The binder covers a patch made mostly of loops, bordered by short stretches of helix and strand, on a transmembrane protein from Cupriavidus. The structures and binding effects described here are all calculated, with no measurements behind them.

Target sequence: MKTSTATNACMTRAASIGVGIAIALSFAYSLHFNPRWYGDNGPGVGKLPRTIVLDYMKQAYDTGRGAEAAKGYFSPKMVDHNPGSIELRDGEPIRHEIRQVIAEGLVVAVYHRVEAARGEPAVDVLDVFKTGAYTGRIAERRRFVQFPPAGEAAKTTHSGDAK

Starting binder, an 89-residue minibinder: MTEEEFKKLSKKEQILYLIYIAALTILFTPFLNISFGYFKNYLEMSKESKSPEDKKQLLREYLNIMRELLEDTEERFKEIVEEYERKRQ

Predicted starting complex, target first:
Amino acid sequence: MKTSTATNACMTRAASIGVGIAIALSFAYSLHFNPRWYGDNGPGVGKLPRTIVLDYMKQAYDTGRGAEAAKGYFSPKMVDHNPGSIELRDGEPIRHEIRQVIAEGLVVAVYHRVEAARGEPAVDVLDVFKTGAYTGRIAERRRFVQFPPAGEAAKTTHSGDAK
Amino acid sequence: MTEEEFKKLSKKEQILYLIYIAALTILFTPFLNISFGYFKNYLEMSKESKSPEDKKQLLREYLNIMRELLEDTEERFKEIVEEYERKRQ
């Protein structure tokens, strides 16, 4: 009964719904160009914090694009509690083994083993990241590093110079 | 505010209030866009997950991030309110 007589009404409702969607998308387009009212346009927008951090690490370590990854995935005002402990630059891939990923809310902890250059022992690293809900960017990083046992970490006068 | 209270405002104050209401309404567009992104990403990861425990954890992560998004959205609303109050004086 309603379906047969509603064929033209259904087409009219579909057109009305289409207009409503177009208006909403026009608003979304307009707001997209005003960063004070929406999130960032970075590659992490709309992704779970776990995904953001893993994508960052893939770009920074597996492809060797550390500086590029930071530009795309870090907030401009990112708080790095351990600057310079392991600096990632664009260059050769850096091998690491992700051993554990724990995500809770906006916080992601990654335990991974990072291979040192020149045959030095690998280093165990726990990175704790916090992301922004709208930005899809890493806003905060804290890093804990466990150095290998035995006396290979000779503490002379070098400050943070890893070989 | 009530309609009676609005009508008592000057023309300039009425315009300022309407701009403020428009700003609050427009904030919903990025909220909806980001919410859809989170839901889509959750579905993608859940479909590729191999165990029920992993799917449950992903759901928990999704629900927690939606709560964080709502809290951040509330803070953005507060910023709009503060800007309106500042300009009103």

The binder uses its second and third helices. From helix 2, P30 rests against target W37 and Y38, while the binder's own Y38 and N41 hydrogen-bond along the target loop G46 to L48. From helix 3, E61 forms a salt bridge with target R50, I65 and E68 lie against target L106, and L69, D72 and T73 gather around target Y134. Mutations always refer to the binder, and each variant is built on and compared with the best design so far, called the reference.

Y42->F/L69->I/R76->Y is predicted to weaken binding. L69 sat against target A133 and Y134, whereas Y42 only grazed target L48 and R76 grazed the target loop R36 to Y38. The variant has no reliable docked structure. Branching closer to the backbone at 69 might spoil the fit, but the three mutations cannot be separated.

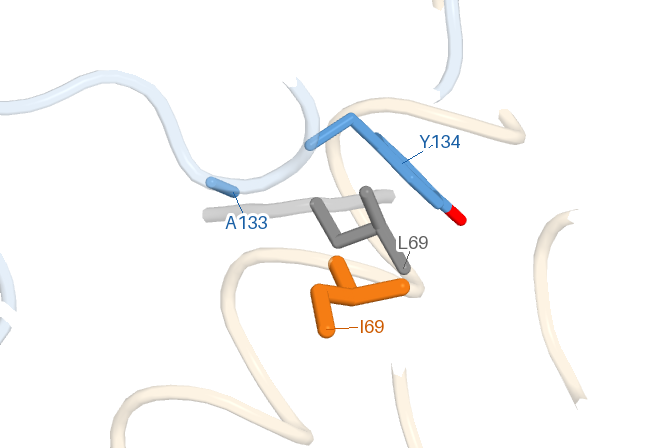
L69->I beside target A133 and Y134, with the old side chain in gray, the new one in orange and target residues in blue. In every panel, a dashed line is a polar contact in that particular model; only those that persist from model to model count as bonds in the text.

Y38->E scores below the reference. The tyrosine lay along target G46, K47 and L48 and hydrogen-bonded to the backbone of target A133. Again the model cannot place the binder with confidence. Glutamate has no ring to cover that loop, and the nearby positive charge of K47 apparently does not compensate.

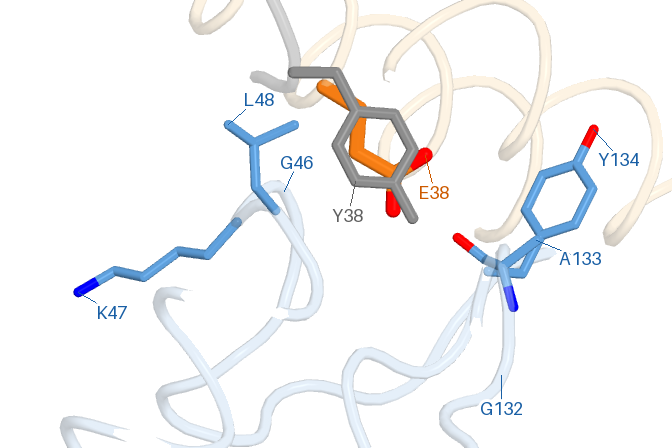
Y38->E, overlaid on the earlier pose, with target G46 to L48 and G132 to Y134.

D72->E is expected to enhance affinity by a wide margin, and becomes the reference. Both side chains lie against target Y134, so the contacts do not explain so large a gain. One possibility is that the extra methylene fits the ring better while letting the carboxylate reach water.

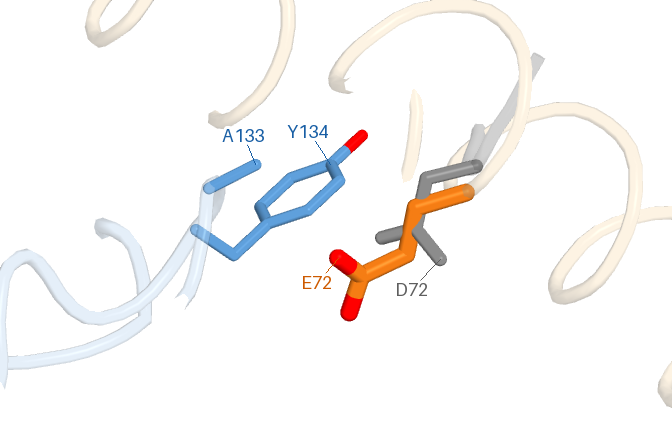
D72->E near target A133 and Y134, with the old binder overlaid on the new pose.

E72->M is expected to hurt badly. Methionine keeps the contact with target Y134 and adds target A133, but the binder shifts and its R76 loses touch with Y134. Methionine is about as long as glutamate, which suggests that this position needs polarity or charge as well as reach. E72 stays.

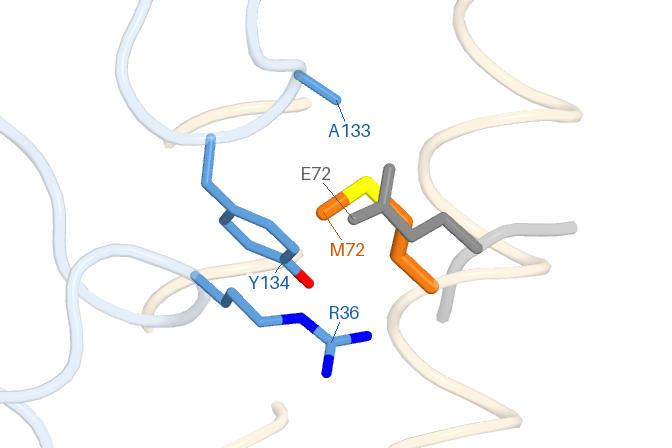
E72->M with target R36, A133 and Y134.

I34->F/Y38->F/E82->R is predicted to weaken binding. Where I34 touched target Y134, F34 also reaches target V45, G46 and T135, and the pose moves. Binder F38 retains its backbone hydrogen bond to target G46 but, lacking a hydroxyl, gives up the bond to target A133; it also leaves target L48. Position 82 has no lasting contact in either form. The missing hydroxyl is a plausible culprit, though crowding by F34 could contribute too.

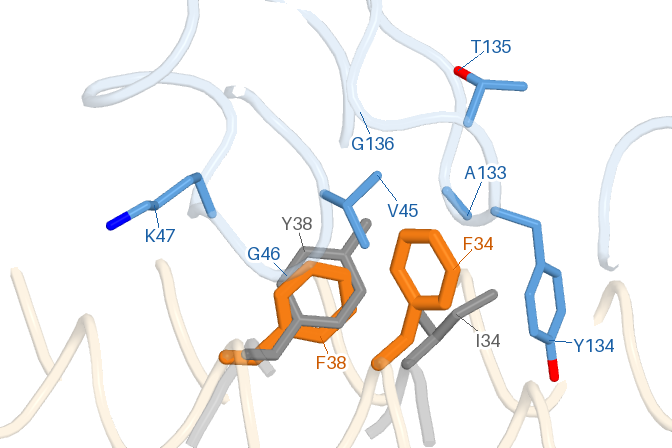
Y38->F and I34->F among target V45 to K47 and A133 to G136.

Y62->F also scores below the reference. Either ring merely brushes target L48, so the contacts offer no explanation. The hydroxyl may matter within the binder or by facing water.

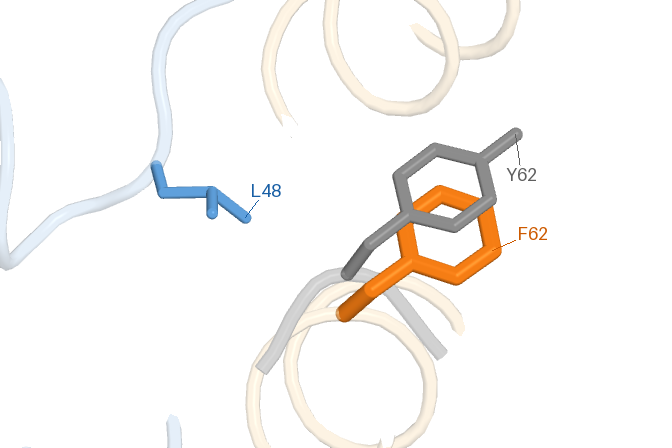
Y62->F next to target L48.

F31->M leaves predicted binding essentially unchanged. Both residues sit at the fringe of target Y134. Elsewhere, binder N41 settles against target T51 while binder Y38 eases off target L48. This edge position seems to accept either nonpolar side chain, and the reference keeps F31.

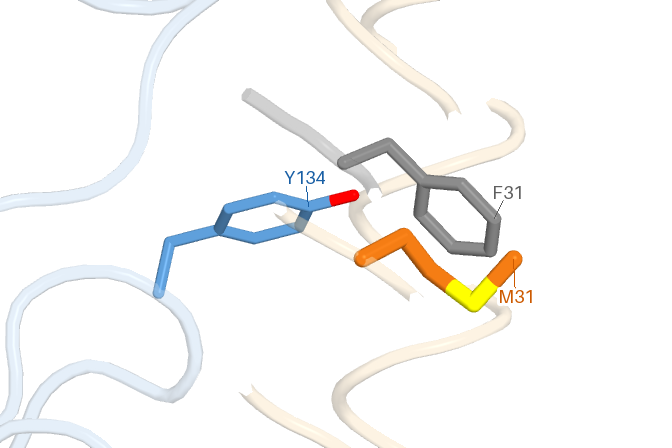
F31->M beside target Y134.

G37->L scores about level with the reference and is not kept. Leucine turns a glancing approach to target G46 into real contact, and binder M45 picks up target L48. There is evidently room for a side chain here, but filling it brings no predicted benefit.

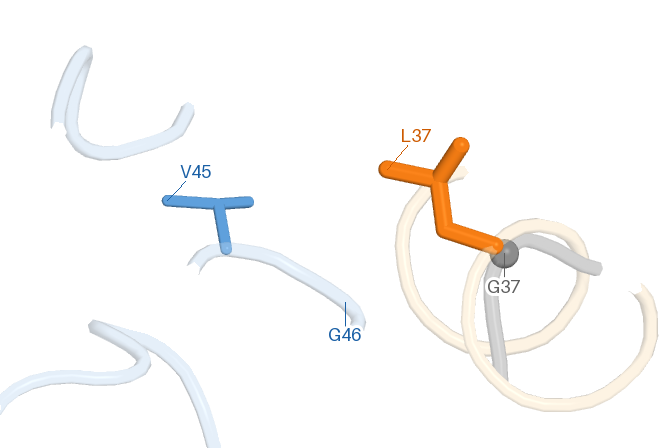
G37->L near target V45 and G46, with the old binder superposed on the new pose.

P30->V/E61->D/R76->M is expected to reduce affinity. Position 30 trades target Y38 for target P35 and Y134, and M76 adds target Y38 to the Y134 contact that arginine made. The shorter D61 loses both the salt bridge to target R50 and the contact with target A103, ending up near the like charge of target E104. Exchanging attraction for repulsion is a likely cost, although it is not tested alone.

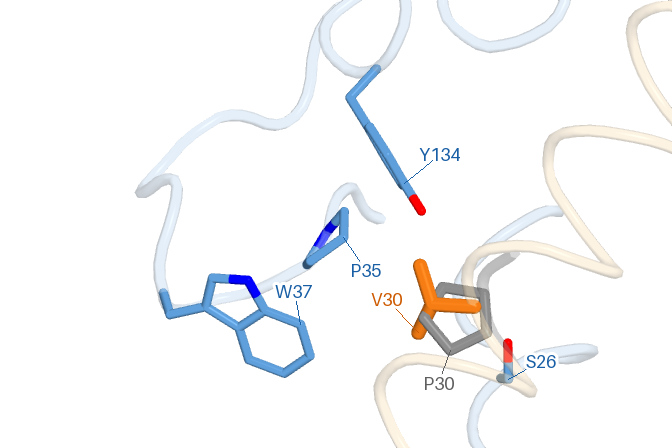
P30->V with target S26, P35, W37 and Y134, the old binder overlaid on the new pose.

M45->E is expected to hurt. Methionine lay against target R50, but glutamate forms no salt bridge with it and only skims target L48. The hold on the adjoining loop also changes: binder Y38 loses target L48 and its backbone bond to target G46, while binder N41 leaves target K47 and bonds to G46. A charge at 45 seems to unsettle this region.

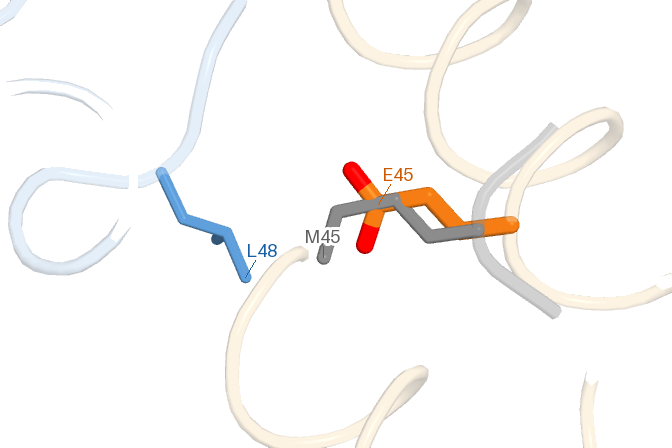
M45->E near target L48, with the old binder placed on the new pose.

M45->L is predicted to strengthen binding and joins E72 in the reference. Leucine makes only light contact with target L48, R50 and T51, so much of the benefit may be indirect. Binder N41 closes on target T51, I19 meets target S26, and K87 hydrogen-bonds to target Y29, although binder Y38 slips off L48. Taken with the glutamate result, this suggests a compact, nonpolar, helix-friendly residue suits the site.

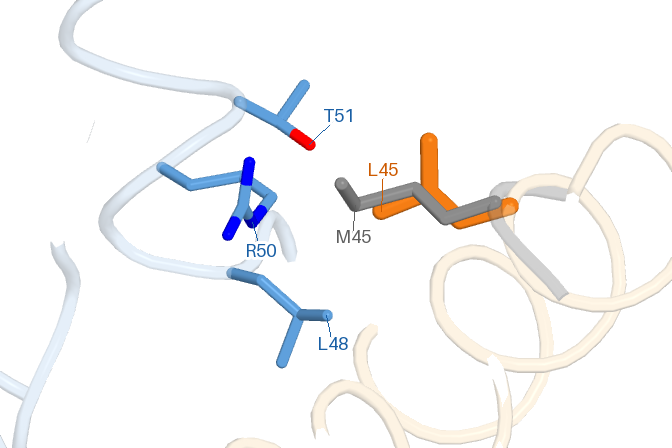
M45->L by target L48, R50 and T51, with the old binder superposed on the new pose.

F31->I/E68->R/E79->A scores below the reference. Position 31 remains marginal to target Y134, and R68 lies against target L106 as glutamate did, but A79 drops the salt bridge that E79 made with target R36. The binder shifts, and its I19, I26 and L27 lose contacts with target S26, Y38 and Y134, respectively. The lost bridge or the charge reversal could be responsible; neither is isolated.

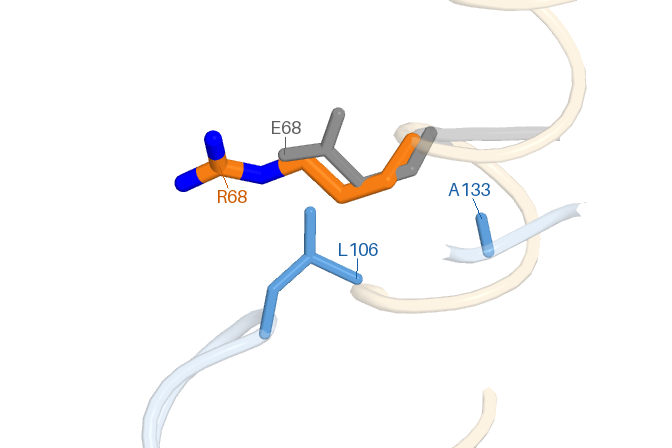
E68->R near target L106 and A133, with the old binder overlaid on the new pose.

I19->S makes no appreciable difference to predicted affinity, so the reference stands. Serine gives up the contact with target S26, while binder I26 gains one with target W37. The isoleucine at 19 therefore looks dispensable.

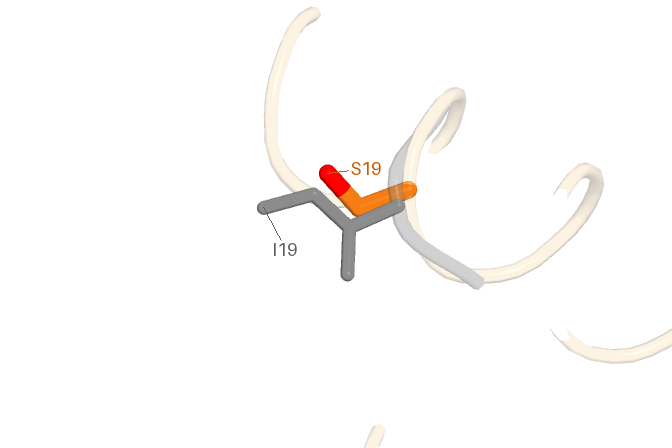
I19->S, the old binder overlaid on the new pose, with no target residue near enough to draw.

A23->S/I65->R/I80->F is predicted to weaken binding sharply. I65 nestled among target P49, L106 and A133. In the variant the binder docks differently, with R65 forming a salt bridge to target D40, hydrogen-bonding to target N41 and touching target Y134. Position 80 loses target W37, and position 23 its faint contact with target S30. A long, charged side chain probably cannot occupy the nonpolar site of I65, though the other mutations may share the blame.

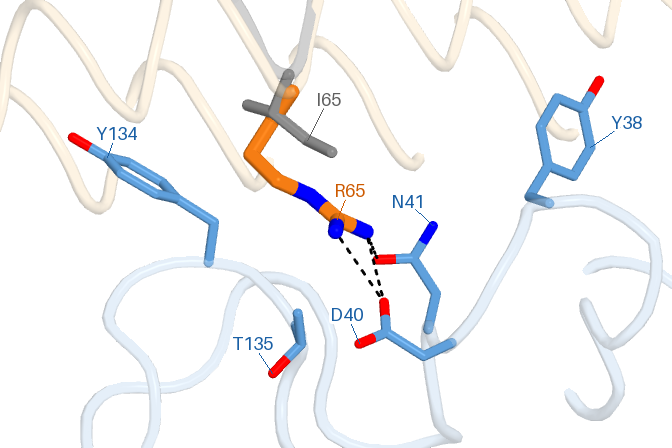
I65->R with target Y38, D40, N41, Y134 and T135, the old binder superposed on the new pose.

N64->Y scores on a par with the reference and is not carried forward. A hydrogen bond to target E104 gives way to ring contact with target G105. Binder Y38 regains target L48, while K87 loses its bond to target Y29. These exchanges appear to cancel out.

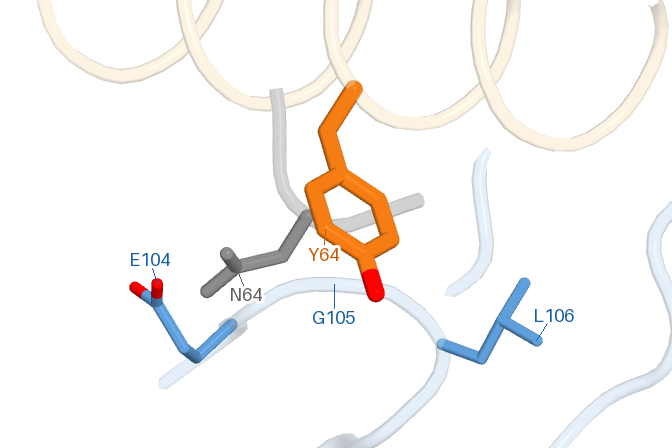
N64->Y alongside target E104, G105 and L106.

I19->S/I26->D/E68->I is expected to enhance affinity and becomes the reference. S19 again lets go of target S26, and D26 abandons the contacts I26 made with target F27 and Y38. I68 covers target G105 as well as L106, a surface that should suit a hydrocarbon better than a carboxylate. The pose shifts: binder P30 gains target W37, L27 and T73 lose their packing against target Y134, and Q57 loses its bond to target A103. Since I19->S alone is neutral, the gain probably involves 26 or 68, but cannot be assigned to either.

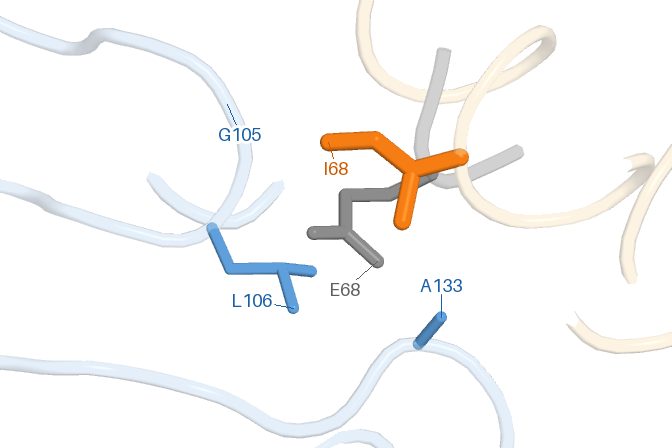
E68->I against target G105, L106 and A133.

That variant is the best overall. It carries I19->S/I26->D/M45->L/E68->I/D72->E, scores far above the starting binder, and has a confidently modelled interface.

Final binder: MTEEEFKKLSKKEQILYLSYIAALTDLFTPFLNISFGYFKNYLELSKESKSPEDKKQLLREYLNIMRILLEETEERFKEIVEEYERKRQ

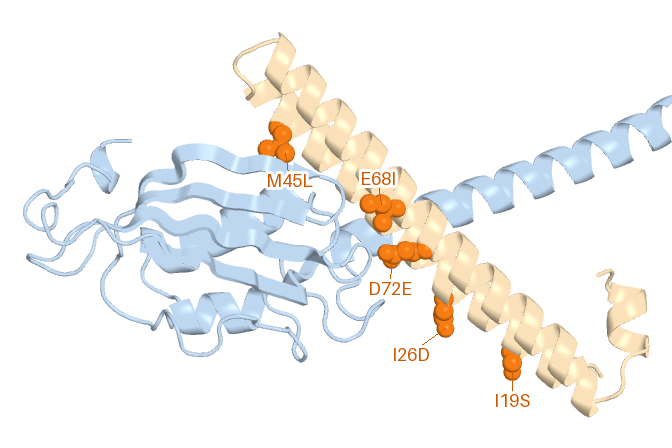
The final complex, with the target in pale blue, the binder in pale orange and side chains that differ from the start as orange spheres.

For this target, the predictions favor a binder that holds the G46 to L48 loop while surrounding Y134. On helix 2, that means tyrosine at 38, with its ring on the loop and its hydroxyl available to target A133, supported by N41 bonding to target L48 and T51. P30, N33, I34 and F36 extend the interface over target F27, S30, W37, Y38 and Y134. On helix 3, the favored design has aliphatic residues at 65, 68 and 69 against target P49, L106 and A133, a glutamate at 61 that reaches target R50, and T73 and R76 meeting target Y134.

The clearest single preferences are glutamate at 72, leucine at 45 and tyrosine at 62, while 19, 31, 37 and 64 each tolerate a substitution. The predictions argue against glutamate at 38 or 45 and methionine at 72 and, less certainly because other mutations came with them, against aspartate at 61 or arginine at 65. Extra contacts alone are a poor guide here, especially when they disturb the hold on the loops.